# Editing a nanobody against a DUF4286 protein

The target is a DUF4286 domain-containing protein from Flavobacteriales.

Target sequence: MIYYNVTINIDQTVEQTWLSWMQNKHIAEVLATGLFQQARMVKIKTDQADGSTSYAVQYTADSMDDLDQYYREHAPRLREEGLQLFGDKMLAFRTELEHISDHYPQK

Starting nanobody, numbered sequentially along the chain: EVQLVESGGGLVQAGESLRLSCAASGSTLPILAAGWYRQPPGKQREGVAAIDNFGVTHYAESVKGRFAISKANAKNTVYLQMNSLRPEDTAVYYCKVGIGILFYWGQGTQVTVSS

A model of the two together, with the target as the first chain:
């Protein structure tokens, strides 16, 4: 199981518009590719000196093969969508995480 | 402490080229995302170019075909190649980079293009 983690720093002036677009349109479009089981969106609570806010969206893929297919067939179009709308106000990077284990309190 | 040092600015004639550099120090972590921004005299700061950790770039319409952003991971440095410079490109240029979960601004470097 692979997590495709996208970290986004978004300018304060467009943050609400970007959040609405992410939650109501863009995440759904990524999931509609059929290559991810779910997405989790979180706010990074560490303060930025310039008043901007960072978020992470973690897309769960079954395998690197599915994620590689996403990169080949969908990612250019879906990345360009965000860049066209928010390019001057958004800066992002991506990390690939491999699931190792989950741990729970005993009993 | 992460610090960014911009360099490569200066005074040039219209039609000439400059290459800006933005070097990160104080961290062993790589630059994962970078952007160049500029503030023309008496105007608000505006975005010029951006690059992510997959090498995907984005440019403001006014600089497309003239400017190129690049990243040298081994040197932890971001570049802006500025070709065919025009007087309207005159501004203080700033870099912004993502390292770890934080984003940092450079101090700015002046670019002046005379006609």
């Amino acid at each position: 199981m692979i997590y495709y983690n996208v970290t986004i720093n978004i300018d304060q002036t467009v943050e609400q518009t970007w959040l609405s677009w992410m939650q109501n349109k863009h995440i759904a479009e990524v999931l509609a590719t059929g290559l991810f089981q779910q997405a989790r969106m979180v706010k990074i609570k560490t303060d930025q000196a310039d008043g901007s806010t960072s978020y992470a969206v973690q897309y769960t893929a079954d395998s690197m093969d599915d994620l590689d297919q996403y990169y080949r067939e969908h990612a250019p179009r879906l990345r360009e969508e965000g860049l066209q709308l928010f390019g001057d106000k958004m800066l992002a990077f991506r990390t690939e995480l491999e699931h190792i284990s989950d741990h729970y309190p005993q009993k | 402490e992460v610090q960014l040092v911009e360099s490569g600015g200066g005074l040039v004639q219209a039609g000439e080229s400059l290459r800006l550099s933005c070097a990160a120090s104080g961290s062993t972590l790589p630059i994962l995302a970078a952007g160049w921004y500029r503030q023309p005299p008496g105007k608000q700061r505006e975005g010029v170019a951006a690059i992510d950790n997959f090498g995907v770039t984005h440019y403001a319409e006014s600089v497309k075909g003239r400017f190129a952003i690049s990243k040298a991971n081994a040197k932890n440095t971001v570049y802006l190649q500025m070709n065919s410079l025009r007087p309207e490109d005159t501004a203080v240029y700033y870099c912004k980079v993502g390292i770890g979960i934080l984003f940092y601004w450079g101090q700015g470097t002046q670019v002046t293009v005379s006609s």

All structures and effects on binding described here are computed, not measured.

## CDR3 and CDR2 against the target's strands

Is lysine in place of binder Phe103 beneficial, detrimental or neutral?

Prediction: Strongly detrimental, so the parent sequence (the best design so far) stays. In CDR3, Phe103 packs against target Asn9, Leu91 and Phe93, and makes a backbone hydrogen bond to target Gln48. The lysine variant has no reliable modelled pose. A flexible, charged chain probably suits this largely nonpolar patch poorly.

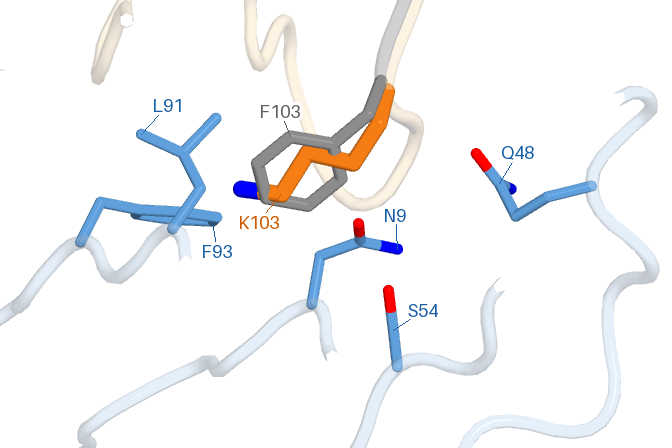
Lysine in place of Phe103 with target Asn9, Gln48, Ser54, Leu91 and Phe93; close-ups show the old side chain gray, the new orange and the target blue. Here and below, any dashes link polar atoms that lie close in one sampled model; only those that persist from model to model count as bonds in the text.

Would arginine in place of binder Gly100 be worth keeping?

Prediction: No, modelled binding declines. Both residues only graze target Phe93 from CDR3. Binder Phe54 gains packing against target Glu96, so the contacts do not explain the decline.

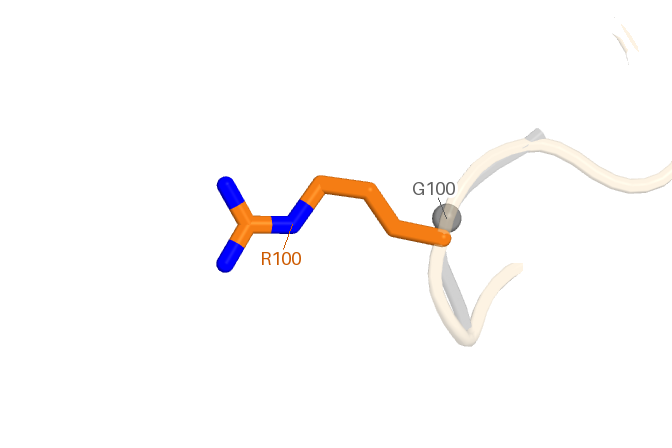
Arginine in place of Gly100, with no target residue close enough to draw.

Briefly, what does leucine in place of binder Asp52 do to binding?

Prediction: Impairs it severely. Asp52, in CDR2, forms a salt bridge with target Arg94. Leucine branches similarly but has no charge to pair with arginine, which may be why this variant cannot be placed confidently.

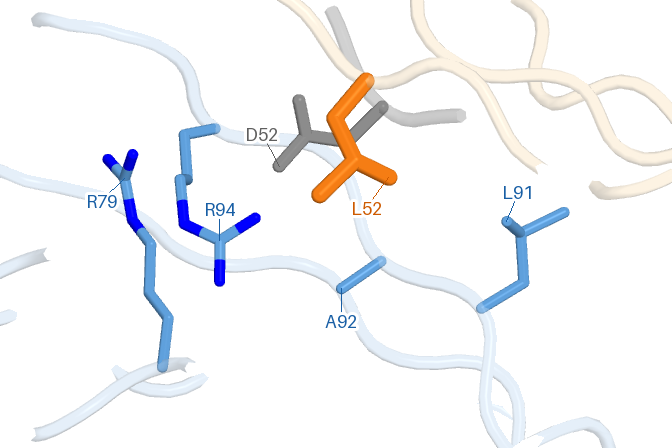
Leucine in place of Asp52, with target Arg79, Leu91, Ala92 and Arg94.

Which label fits serine in place of binder Gly100: beneficial, detrimental or neutral?

Prediction: Detrimental. Serine, like glycine, only brushes target Phe93. Since both a small and a large replacement fare worse, the loop may need glycine's backbone freedom.

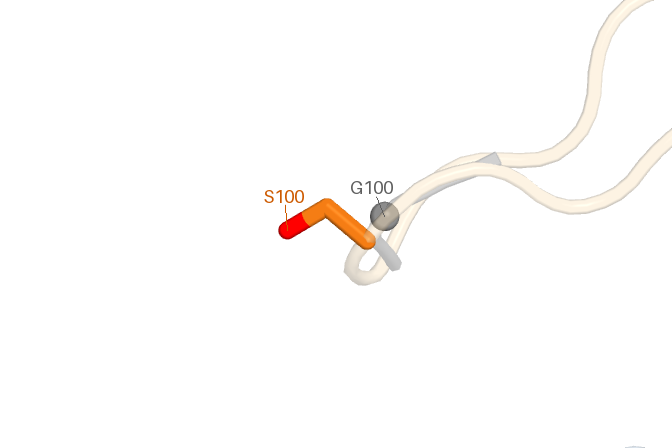
Serine in place of Gly100, with no target residue near enough to show.

If glutamate in place of binder Asp52 were adopted, would it be worth keeping?

Prediction: No, expected binding falls, though less than with leucine. The salt bridge to target Arg94 survives, and binder Gly47 gains a backbone hydrogen bond to target Asp88. However, binder Asn53 loses its packing on target Phe93, and binder His58 loses target Gly87. Glutamate's extra carbon may nudge CDR2 out of position.

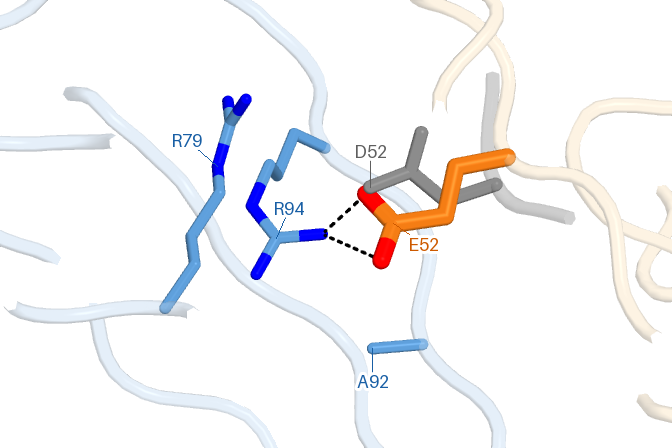
Glutamate in place of Asp52, with target Arg79, Ala92 and Arg94.

## Around target Leu91

In short, how does valine in place of binder Ala33 affect binding?

Prediction: Improves it, and this variant becomes the parent sequence. In CDR1, alanine packs against target Leu91 and Phe93. Valine keeps both and also reaches target Ala92, so its two additional methyl groups probably fill this nonpolar stretch better.

Elsewhere, binder Ile101 gains packing on target Thr46 and a backbone hydrogen bond to target Gln48. Binder Asn53 and His58 give up packing on target Arg94 and Gly87, respectively.

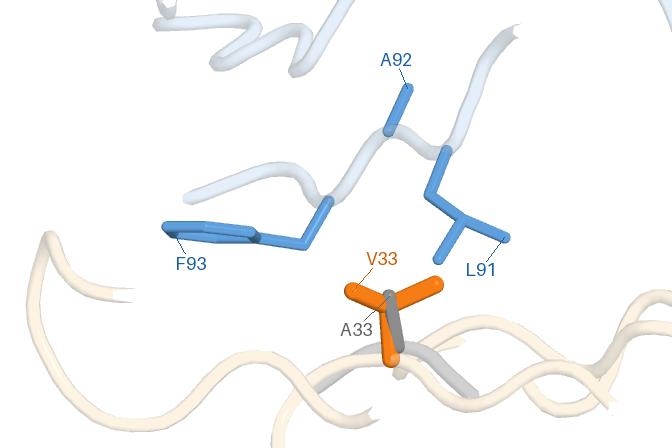
Valine in place of Ala33, with target Leu91, Ala92 and Phe93.

Choose one label for tyrosine in place of binder Phe103: beneficial, detrimental or neutral?

Prediction: Beneficial, so tyrosine joins Val33 in the parent sequence. It retains the packing on target Asn9 and Leu91 and the backbone hydrogen bond to target Gln48, but no longer packs on target Phe93. Binder Phe54 picks up target Glu96.

Keeping an aromatic ring plausibly preserves a fit that lysine could not. The added hydroxyl shows no new hydrogen bond, however, and the contacts leave the improvement unexplained.

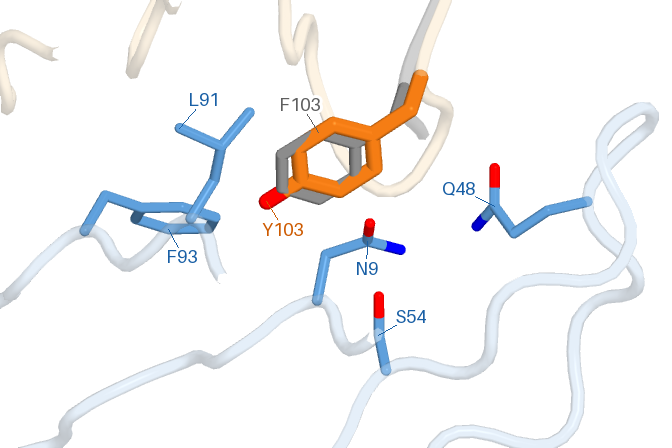
Tyrosine in place of Phe103, with target Asn9, Gln48, Ser54, Leu91 and Phe93.

Is arginine in place of binder Ala34 worth adopting?

Prediction: No, computed binding drops sharply. Either residue at this CDR1 position has only marginal contact with target Leu91, so the contacts offer no explanation. Arginine's bulk and charge might disturb the nanobody's own packing.

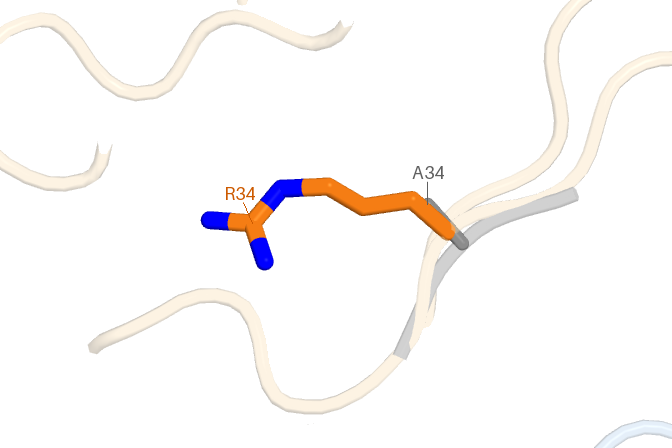
Arginine in place of Ala34, with no target residue close enough to draw.

## CDR2 and the CDR3 loop

Briefly, what does glutamine in place of binder Asn53 do to binding?

Prediction: Impairs it greatly. From CDR2, Asn53 packs on target Phe93 and hydrogen-bonds to the backbone of target Arg94. With glutamine, no dependable pose emerges. The amide is the same but sits one carbon farther out, suggesting that this hydrogen bond needs a precise reach.

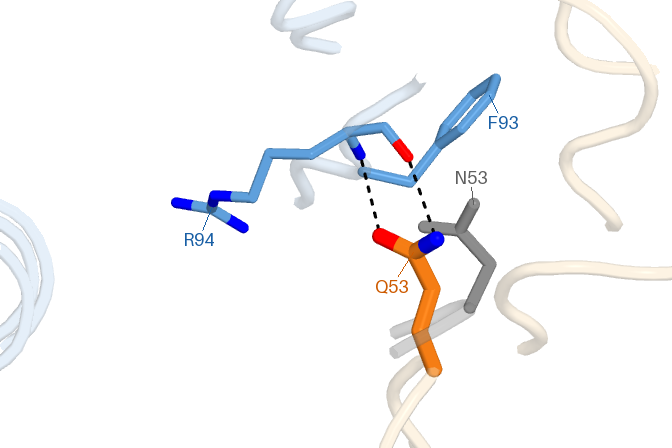
Glutamine in place of Asn53, with target Phe93 and Arg94.

Is glutamine in place of binder Leu102 beneficial, detrimental or neutral?

Prediction: Neutral, and the parent sequence keeps leucine. Both residues skim the target loop of Thr46, Asp47 and Gln48. Binder His58 regains target Gly87 and binder Tyr103 adds packing on target Gln48, with no clear benefit. Such a loosely engaged CDR3 position probably has little need for a nonpolar side chain.

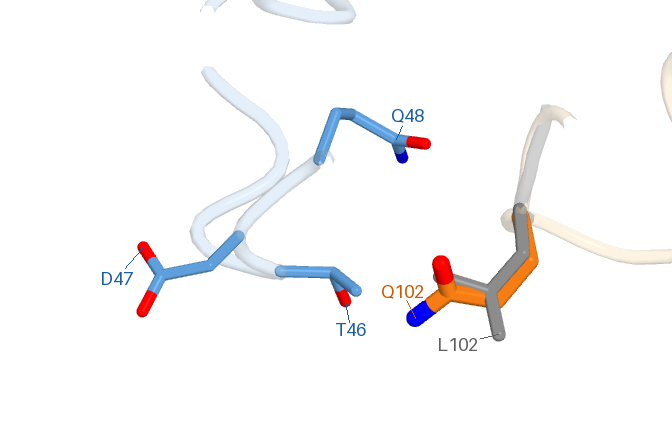
Glutamine in place of Leu102, with target Thr46, Asp47 and Gln48.

Would asparagine in place of binder Asp52 be worth keeping?

Prediction: No, modelled binding declines steeply. The salt bridge disappears, leaving only faint contact with target Ala92, Phe93 and Arg94. Asparagine is almost the same size and shape as aspartate, which points to the negative charge as the essential feature.

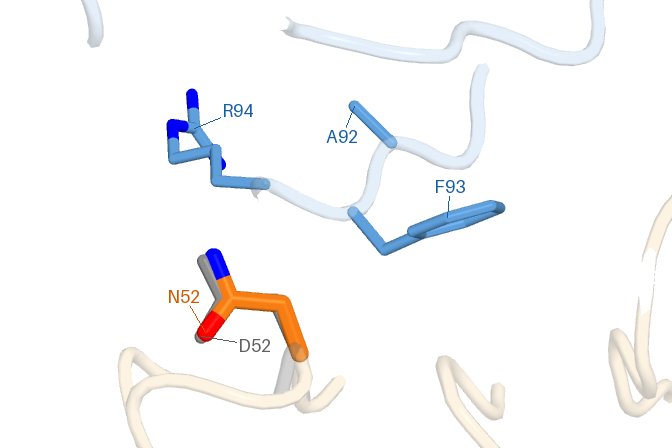
Asparagine in place of Asp52, with target Ala92, Phe93 and Arg94.

In short, how does phenylalanine in place of binder Leu102 affect binding?

Prediction: No appreciable effect, so leucine stays. The ring packs against target Thr46, which leucine only brushes, and binder Tyr103 again adds packing on target Gln48. Extra contact with this loop seems to count for little.

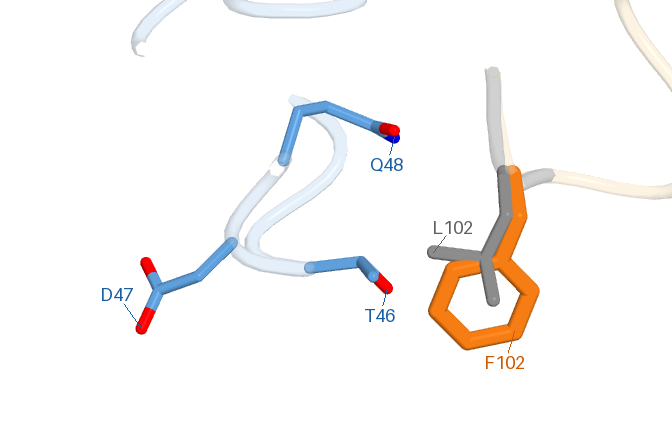
Phenylalanine in place of Leu102, with target Thr46, Asp47 and Gln48.

## The charged contacts and CDR1

Which label fits serine in place of binder Lys96: beneficial, detrimental or neutral?

Prediction: Strongly detrimental. At the base of CDR3, Lys96 forms a salt bridge with target Asp50, hydrogen-bonds to target Asn9 and packs on target Leu91. The serine variant yields no trustworthy pose, presumably because a short, uncharged side chain cannot do these jobs.

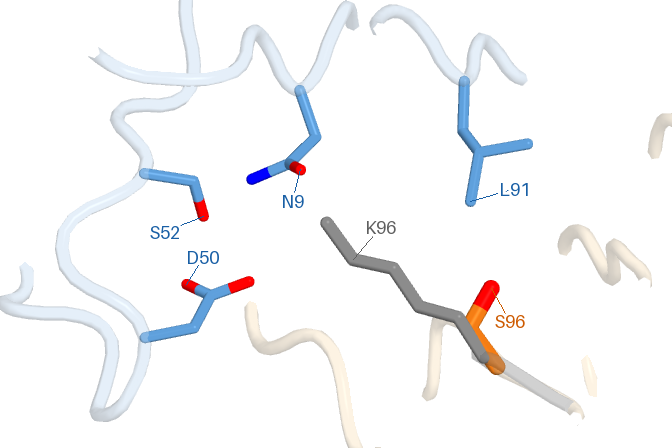
Serine in place of Lys96, overlaid on the parent sequence's pose, with target Asn9, Asp50, Ser52 and Leu91.

If asparagine in place of binder Lys96 were adopted, would it be worth keeping?

Prediction: No, expected binding falls heavily, and the pose is again uncertain. Asparagine can make hydrogen bonds, but like serine it lacks lysine's length and positive charge. Polarity alone appears insufficient beside target Asp50, although these variants do not separate charge from reach.

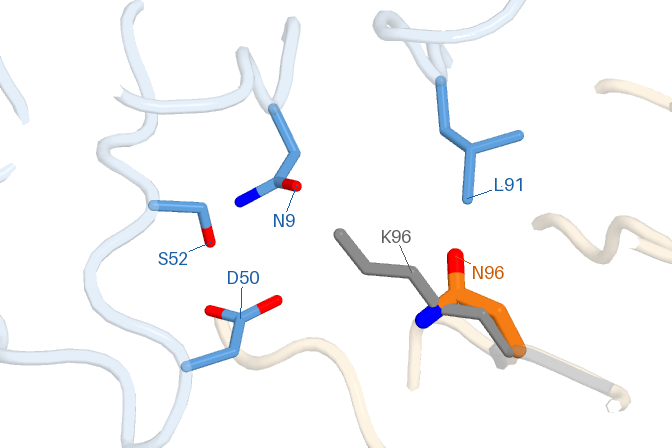
Asparagine in place of Lys96, overlaid on the parent sequence's pose, with target Asn9, Asp50, Ser52 and Leu91.

Briefly, what does glycine in place of binder Asp52 do to binding?

Prediction: Impairs it severely. Glycine removes the side chain that pairs with target Arg94, and the complex cannot be modelled with confidence. As with leucine and asparagine, the lost charge is the likely cause.

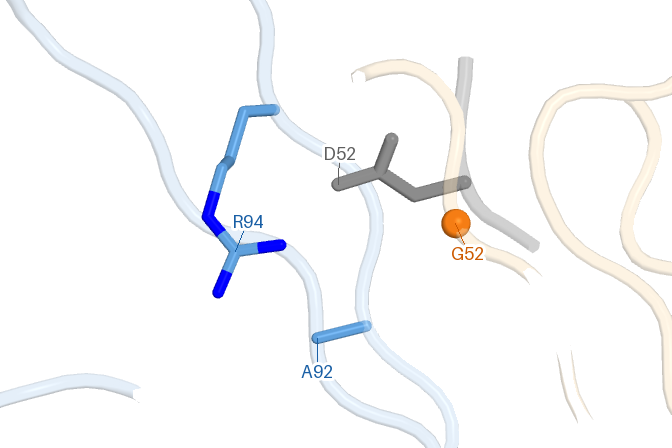
Glycine in place of Asp52, with target Ala92 and Arg94.

Is arginine in place of binder Leu32 beneficial, detrimental or neutral?

Prediction: Neutral, leaving the parent sequence unchanged. Both residues pack against target Phe93 from CDR1. Arginine's hydrocarbon stem may stand in for leucine while its charged tip stays in water.

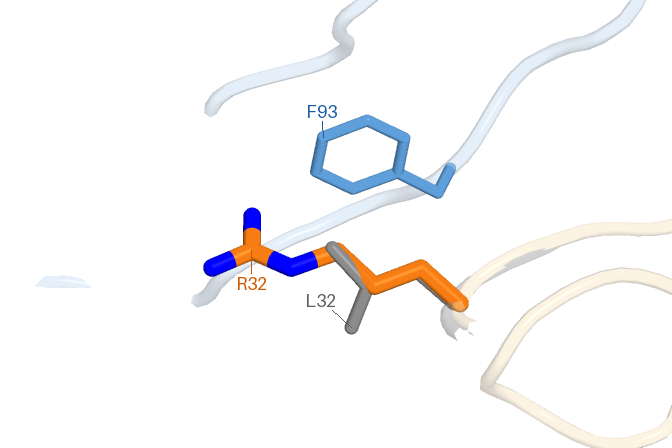
Arginine in place of Leu32, with target Phe93.

## What the target wants from a binder

The best design carries valine in place of Ala33 and tyrosine in place of Phe103. Its modelled interface is confident, and its predicted binding is far better than the starting nanobody's.

Final sequence: EVQLVESGGGLVQAGESLRLSCAASGSTLPILVAGWYRQPPGKQREGVAAIDNFGVTHYAESVKGRFAISKANAKNTVYLQMNSLRPEDTAVYYCKVGIGILYYWGQGTQVTVSS

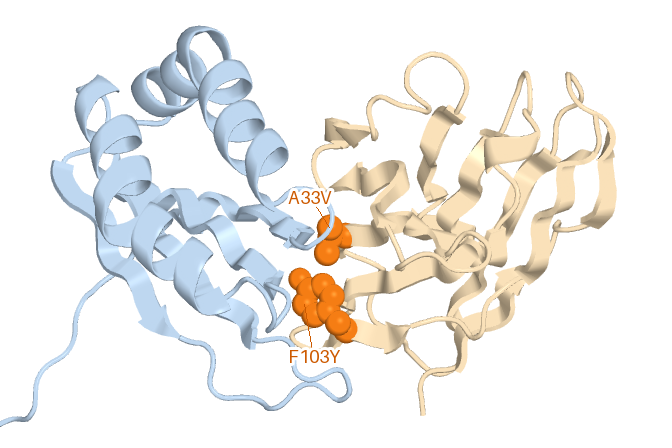
The final complex, with the target pale blue, the binder pale orange and side chains that differ from the start as orange spheres.

The predictions favor three precise polar contacts: binder Asp52 with target Arg94, binder Asn53 with that arginine's backbone, and binder Lys96 with target Asp50 and Asn9. They also favor a compact nonpolar valine at binder position 33, against target Leu91 to Phe93, and an aromatic ring at binder position 103, preferably tyrosine, against target Asn9 and Leu91. Binder Phe54, His58, Ile101 and Trp105 also contact the target, but their preferences are untested.

Binder positions 32 and 102 tolerate the replacements tried, without predicted gain. The predictions argue against neutralizing Asp52, lengthening Asp52 or Asn53, trading Lys96 for a short neutral residue, replacing Gly100, or putting a long, positively charged side chain at binder position 34 or 103.